# Side-chain preferences of a minibinder against a bacterial acyl carrier protein

The target was a bacterial acyl carrier protein, a member of the family that shuttles acyl intermediates between enzymes. Its binding site combined helices with loops and presented hydrophobic side chains bordered by acidic ones.

Target sequence: MSVRDTIHDVFKEVAAFQDVVLKNEIKDDSVLLETGLDSLGFAVLVVRLEERLGYDPFIVMESPVYPVTFKDFVDIYEQYELAEGQ

Starting binder, 89 residues: SIRERAKKKVEKIESIFREEFGDEYDDLLEEIEELIEEVPDKYLHGADNHLYWLYEEIKNDPEGFQNPEEKLKAVIRRIQKIKEKAENQ

Folding the sequences together gives this model.
């Protein structure tokens, strides 16, 4: 399962745990703050992704990247994975 | 600098919180400010991202902003984790 597919699955799991009805199907161009998750949801998402993927790129992030879209968010995780040689 | 950007974002968050809630959350806001001062510059980008999501949410809809205590505590926990990782390097 790809990193993108894992993030997509966990995104839906977090929404379900928080009783959030996602407004639309999450696609690459989905704006994160318009999906229905709030800042608490994104904090939980990062925690759950560390549990699932084994890493948290926000702990060691070395450049200013503000993910606006789902693709931006996925890119942060994929770029971290590539840098670590995985 | 990333430190100046993070500190300015905390100040903006504090300003909106005080406007919306008075001094009710000042202790938690001060804790965030103190934690940011304790995180080395190298590790501030991740902390700044957690501040970004909080700031953008309350900025865009301050009257509809829900669960302020839980959201501030969530940010605190993430910055604490980043600080702990920095200290173990």
């Amino acid at each position: 399962m790809s990193v993108r597919d894992t993030i997509h699955d966990v995104f839906k799991e977090v929404a379900a745990f928080q009783d959030v009805v996602l407004k639309n199907e999450i696609k690459d161009d989905s704006v994160l703050l318009e999906t229905g998750l709030d800042s608490l949801g994104f904090a939980v998402l990062v925690v759950r992704l560390e549990e699932r993927l084994g890493y948290d790129p926000f702990i060691v992030m070395e450049s200013p990247v503000y993910p606006v879209t789902f693709k931006d968010f996925v890119d942060i995780y994929e770029q971290y994975e590539l840098a670590e040689g995985q | 600098s990333i430190r100046e950007r993070a500190k300015k974002k905390v100040e903006k968050i504090e300003s909106i919180f005080r406007e919306e809630f008075g001094d009710e959350y000042d202790d938690l806001l001060e804790e965030i400010e103190e934690l940011i001062e304790e995180v080395p510059d190298k590790y501030l980008h991740g902390a700044d991202n957690h501040l970004y999501w909080l700031y953008e949410e309350i900025k865009n809809d301050p009257e509809g902003f829900q669960n302020p205590e839980e959201k501030l505590k969530a940010v605190i926990r993430r910055i604490q984790k980043i600080k702990e990782k920095a200290e173990n390097q």

Nothing was assayed, and all structures and effects on binding were computed. Each mutant carried one or two swaps in the best binder so far, termed the parent.

## 1. K to R at position 42 and D to E at position 48

Binder K42 grazed target M61 and E62, while binder D48 lay against target Y66 and hydrogen-bonded to it. The swaps were predicted to leave an about equally good binder, and the parent was retained. Both new residues reproduced the old contacts, as might be expected of swaps that conserve charge.

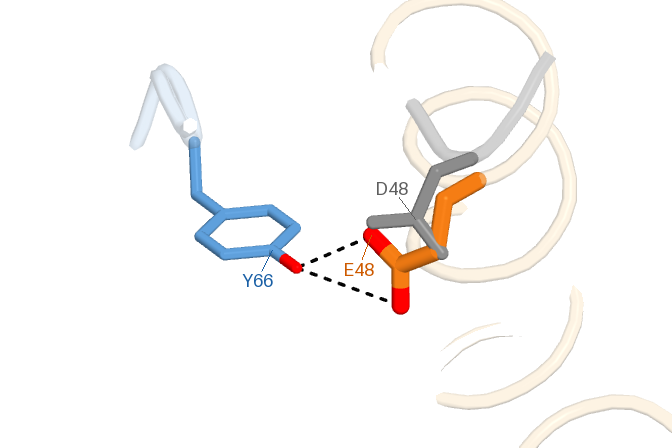
D to E at position 48 beside target Y66, with the old side chain gray, the new one orange and the target blue. The close-ups each come from a single predicted structure, whose polar contacts are dashed; only those that persist from model to model count as bonds in the text.

## 2. H to W at position 45

Binder H45 rested on the target loop from M61 to P64 and hydrogen-bonded to its backbone at E62. The predicted effect of the swap was that binding became stronger, and this mutant became the parent. W45 covered the same residues without that bond, while binder R5 gained one to the backbone of target P64. The larger ring probably buried more of the loop's nonpolar surface.

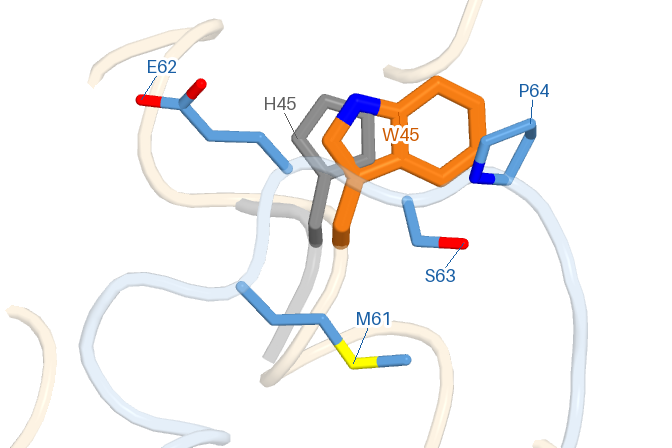
H to W at position 45, with target M61, E62, S63 and P64.

## 3. L to F at position 54 and R to F at position 78

Binder L54 brushed target S39, and binder R78 contacted target V47 and formed a salt bridge with target D56. The computed effect on binding was strongly negative, so both swaps were discarded. F54 still only brushed S39, whereas F78 exchanged its contacts for target F58. Either the lost charge or crowding at position 54 could have been responsible.

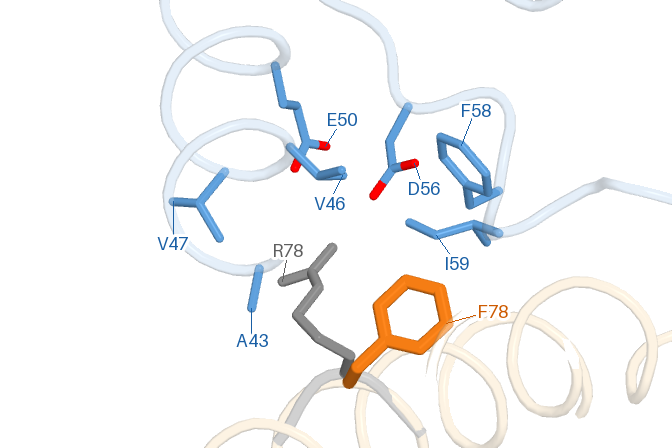
R to F at position 78, with target residues including V47, D56 and F58.

## 4. E to D at position 57

Binder E57 hydrogen-bonded to the backbone and side chain of target S39, beside the like charge of target D38. The prediction was that the swap left binding essentially unchanged, and it was not kept. D57 preserved both bonds and settled against S39 but remained near D38, suggesting that either acid could serve here.

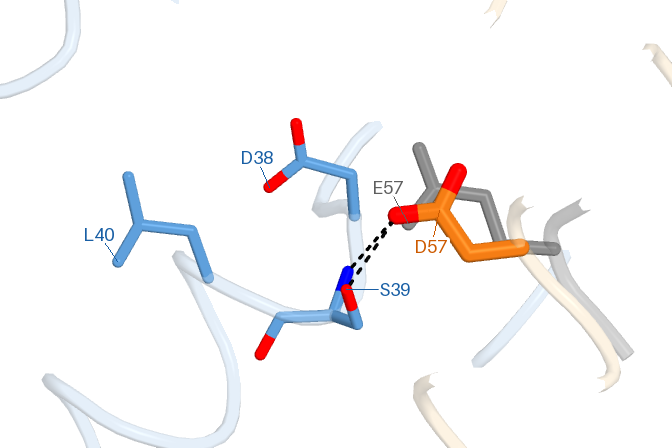
E to D at position 57, with target D38, S39 and L40.

## 5. K to D at position 9 and I to V at position 82

Binder K9 touched and hydrogen-bonded to target Y66, while binder I82 lay against target I59. The swaps left a weaker binder in the prediction and were dropped. D9 made no lasting contact, and V82 scarcely reached I59. Both side chains were probably too short, although their contributions could not be separated.

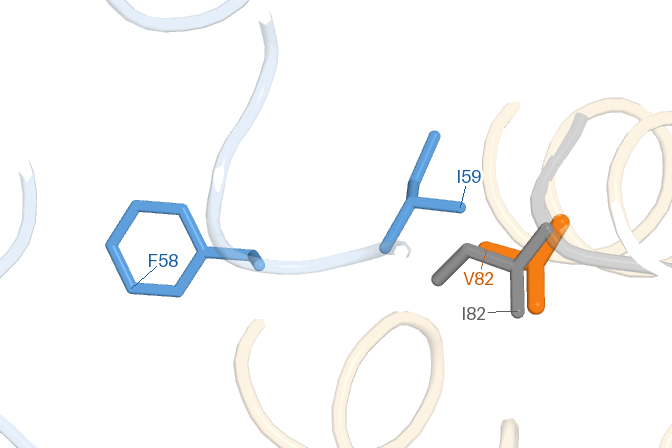
I to V at position 82, with target F58 and I59.

## 6. A to V at position 74 and I to Q at position 82

Binder A74 made slight contact with target L40 and A43, and binder I82 met target I59. The expected effect was that binding became much weaker, and the parent stood. V74 pressed against both neighbours, while Q82 kept I59 and hydrogen-bonded to the backbone of target F58. These gains did not explain the outcome, but contacts lost at target V46 and V47 suggested a disturbed fit.

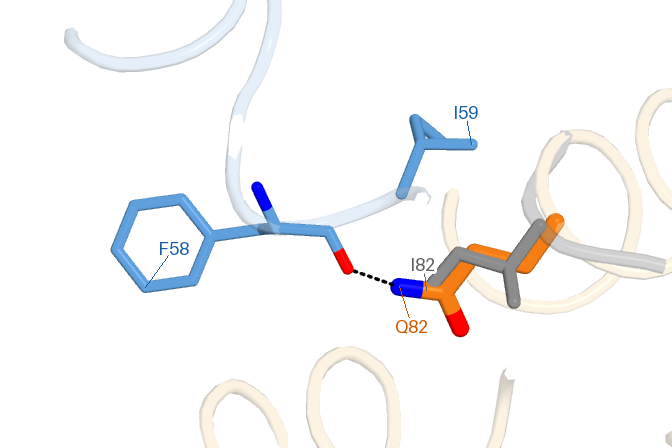
I to Q at position 82, with target F58 and I59.

## 7. E to K at position 57 and E to L at position 70

Binder E57 hydrogen-bonded to target S39 next to D38, and binder E70 skimmed target L40. The modelled effect on binding was markedly negative, and neither swap was kept. L70 leaned on L40, while K57 left S39 to bond with the backbone of target L33 and L37. If position 57 was responsible, the S39 bonds were worth more than relief from charge repulsion.

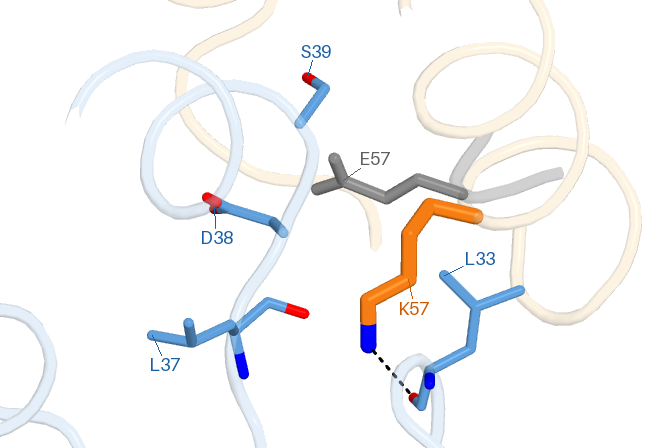
E to K at position 57, with target L33, L37, D38 and S39.

## 8. Y to H at position 52 and L to Q at position 54

Binder Y52 contacted target L33 and Y66, while binder L54 lay just within reach of target S39. The swaps were predicted to weaken binding greatly and were rejected. H52 kept Y66 but lost L33, and Q54 remained marginal to the interface. The smaller ring, the loss of a hydrophobic leucine, or both may have loosened the fit.

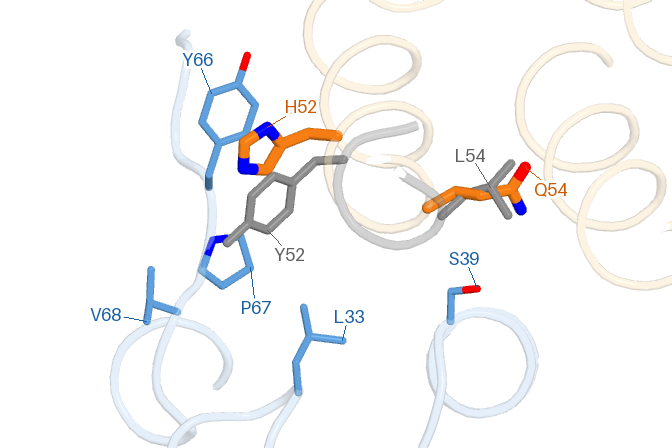
Y to H at position 52 and L to Q at position 54, with target residues including L33, S39 and Y66.

## 9. N to L at position 49 and E to D at position 57

Binder N49 sat against target F58 and P67, and binder E57 hydrogen-bonded to target S39. The swaps yielded a stronger predicted binder, and both passed into the parent. L49 added target Y66 to its contacts, while D57 maintained the S39 bonds. Because D57 alone had been neutral, the gain probably came from leucine, whose nonpolar side chain suited the surrounding rings.

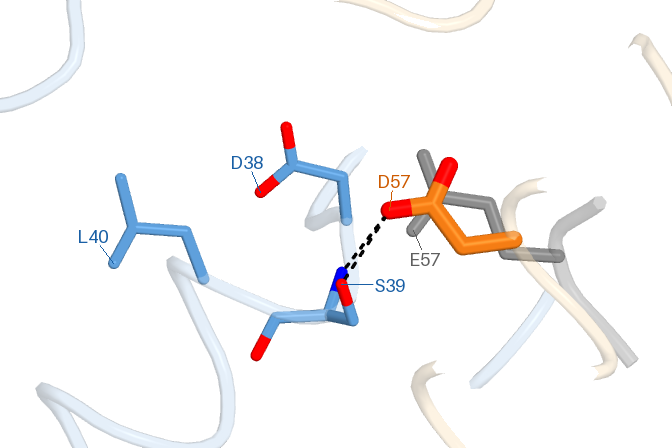
E to D at position 57, with target D38, S39 and L40.

## 10. W to I at position 45 and L to F at position 49

Binder W45 spanned target M61 to V65, with a hydrogen bond to the S63 backbone, and binder L49 touched target F58, Y66 and P67. Predicted binding became neither stronger nor weaker, so the parent remained. I45 lost V65 and the bond, whereas F49 also reached target M61, P64 and V65. A gain at one position may have offset a loss at the other.

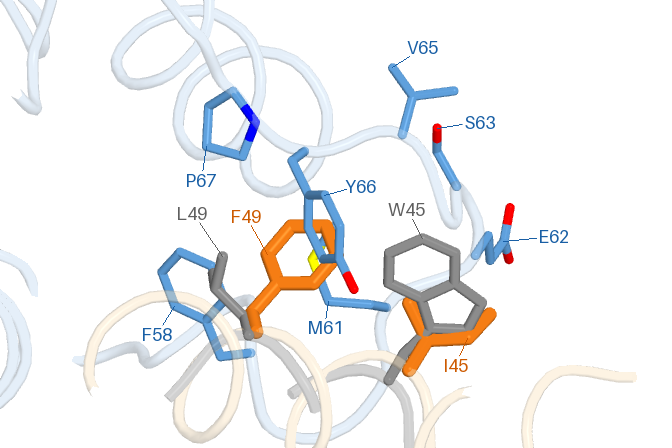
W to I at position 45 and L to F at position 49, with target residues including F58, M61 and Y66.

## 11. R to I at position 78 and K to R at position 81

Binder R78 touched target V47 and formed salt bridges with target E50 and D56, while binder K81 only approached E50. The computed effect on binding was about neutral, and the swaps were not adopted. I78 merely grazed target A43, but R81 formed a salt bridge with E50. One arginine may therefore have compensated for the other.

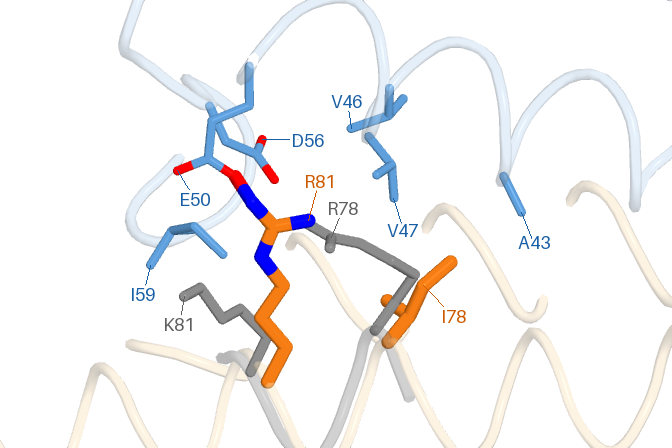
R to I at position 78 and K to R at position 81, with target residues including A43, E50 and D56.

## 12. L to Q at position 54

Binder L54 had only a glancing contact with target S39. The prediction was that this swap weakened binding, and leucine was retained. Q54 touched S39 just as lightly, so direct contact did not explain the loss. Leucine may instead have supported the binder's own packing, since its neighbour W53 lost contact with S39.

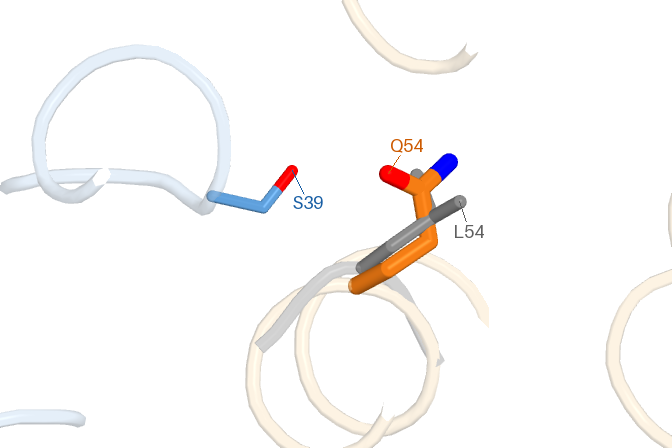
L to Q at position 54, with target S39.

## 13. L to R at position 54 and R to N at position 78

Binder L54 bordered target S39, and binder R78 engaged target V47, E50 and D56. The swaps left a far weaker predicted binder and were discarded. The mutant could not be placed reliably on the target, so its contacts were unknown. The result was consistent with a need for leucine at position 54, although N78 may have contributed.

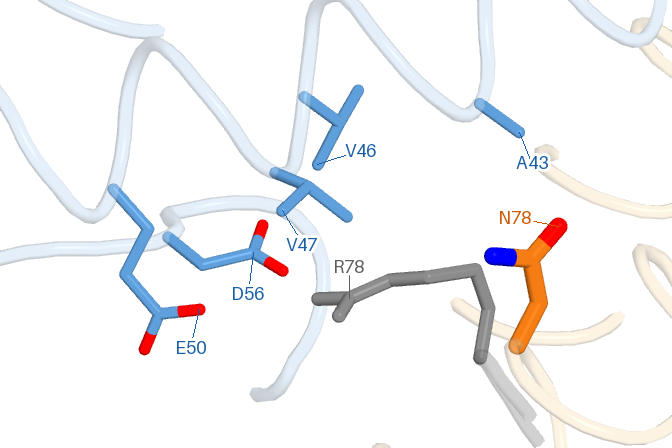
R to N at position 78, overlaid on the parent's pose, with target residues including V47, E50 and D56.

## 14. G to E at position 46

Binder G46 shared a backbone hydrogen bond with target F58. The expected effect of the swap was that binding grew stronger, and the mutant became the parent. E46 lost that bond and lay near acidic target D56, but it rested on F58, and binder K85 gained a salt bridge with D56. These contacts, perhaps with glutamate's greater helix propensity, apparently outweighed the repulsion.

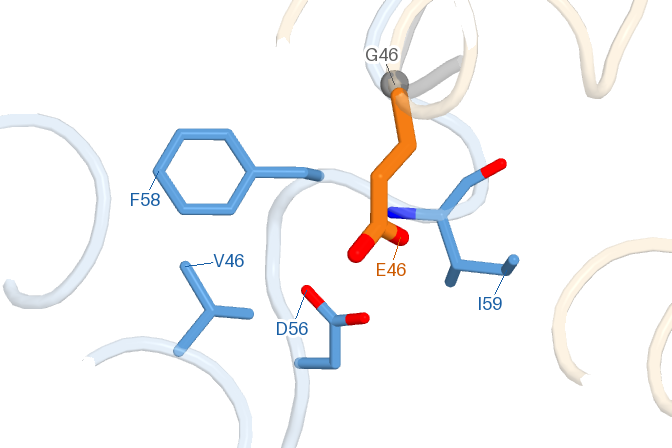
G to E at position 46, with target V46, D56, F58 and I59.

## 15. Y to I at position 52

Binder Y52 lay against target Y66. The modelled effect of the swap on binding was negative, and tyrosine stayed. I52 still touched Y66, but binder K9 lost its hydrogen bond to that residue and binder R5 lost its hold on target P64. The tyrosine ring may have positioned this loop in a way that isoleucine could not.

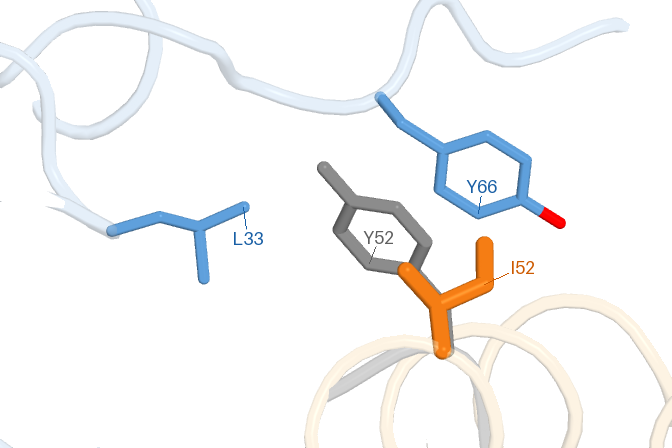
Y to I at position 52, with target L33 and Y66.

## 16. E to Q at position 38

Binder E38, in the second helix, made no persistent contact with the target. The swap was predicted to leave binding about the same and was not kept. Q38 was likewise out of contact, which probably explained why removing the charge mattered little.

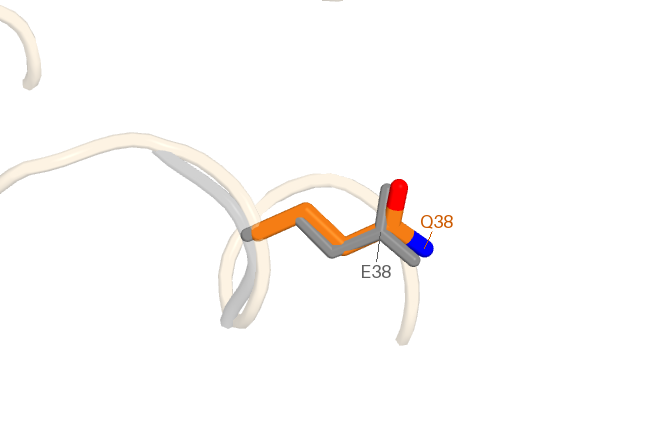
E to Q at position 38, with no target residue near enough to draw.

## 17. D to M at position 48 and I to W at position 82

Binder D48 touched and hydrogen-bonded to target Y66, and binder I82 contacted target I59. The swaps left a weaker binder by computation, so the parent stood. W82 still met I59, but M48 hardly reached Y66, which also lost its bond to binder K9. Losing these polar partners was a plausible cause, although the bulk of tryptophan could not be excluded.

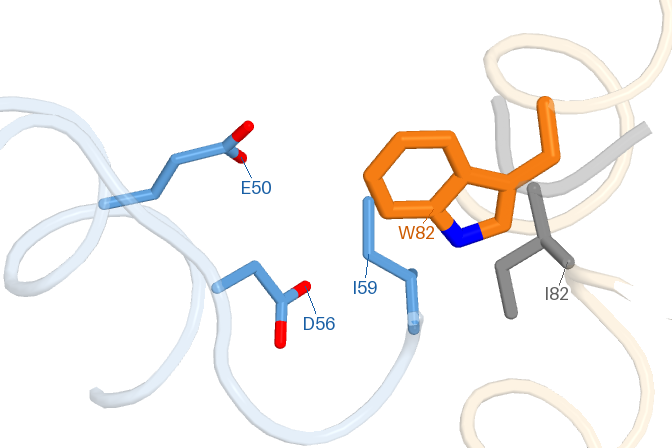
I to W at position 82, with target E50, D56 and I59.

## 18. I to M at position 2 and W to F at position 45

Binder I2 had no stable target contact, while binder W45 covered target M61, S63 and P64 and hydrogen-bonded to the S63 backbone. The predicted effect was that binding became stronger, and both swaps were kept. M2 just reached P64, and F45 gave up S63 to lie against target M61, P64, V65 and Y66. A better-seated ring seemed the likelier cause, but neither swap was tested alone.

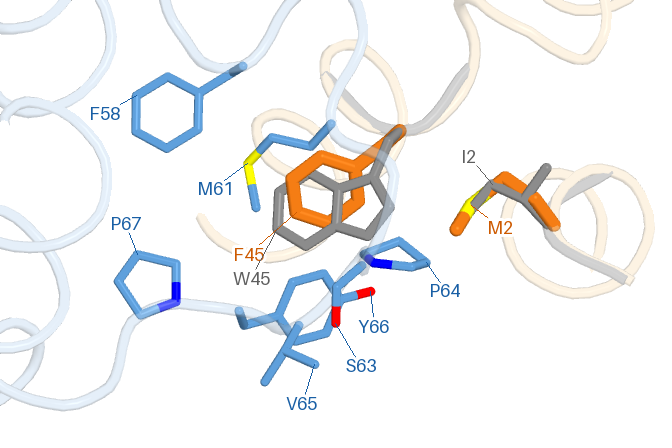
W to F at position 45 and I to M at position 2, with target residues including M61, P64, V65 and Y66.

## The final design and the target's preferences

Mutant 18 was the best design overall, with a confidently modelled interface and far better predicted binding than the start. It carried M2, F45, E46, L49 and D57 as new residues.

Final sequence: SMRERAKKKVEKIESIFREEFGDEYDDLLEEIEELIEEVPDKYLFEADLHLYWLYEDIKNDPEGFQNPEEKLKAVIRRIQKIKEKAENQ

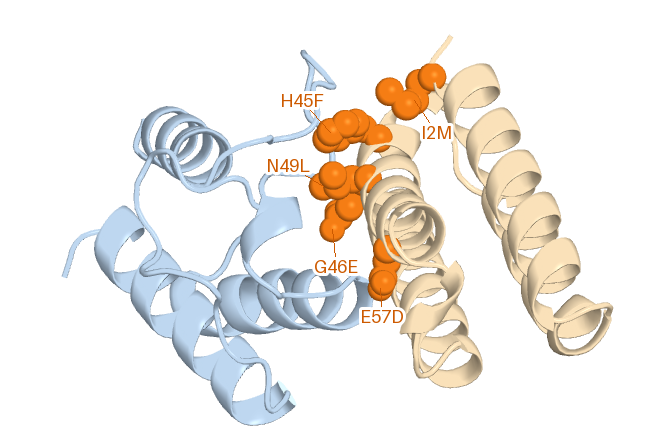
The final complex, with the target pale blue, the binder pale orange and side chains that differ from the start as orange spheres.

The predictions favored a hydrophobic face on the binder's third helix, with an aromatic F or W at position 45 against the target loop and a nonpolar residue at position 49 against target F58 and Y66. Glutamate was preferred to glycine at position 46. Binder W53, never varied, covered target F42, V46 and F73. Around this core, the favored designs kept binder K9, an acid at position 48 and Y52 beside target Y66, and an acid at position 57 bonded to target S39. The fourth helix placed I82 on target I59 and basic residues opposite target D38, E50 and D56.

The predictions argued against replacing binder L54, despite its slight contact, or Y52. They also disfavored every mutant that replaced I82, reversed the charge at position 9 or 57, or removed the acid at position 48, although those swaps were only tried alongside others.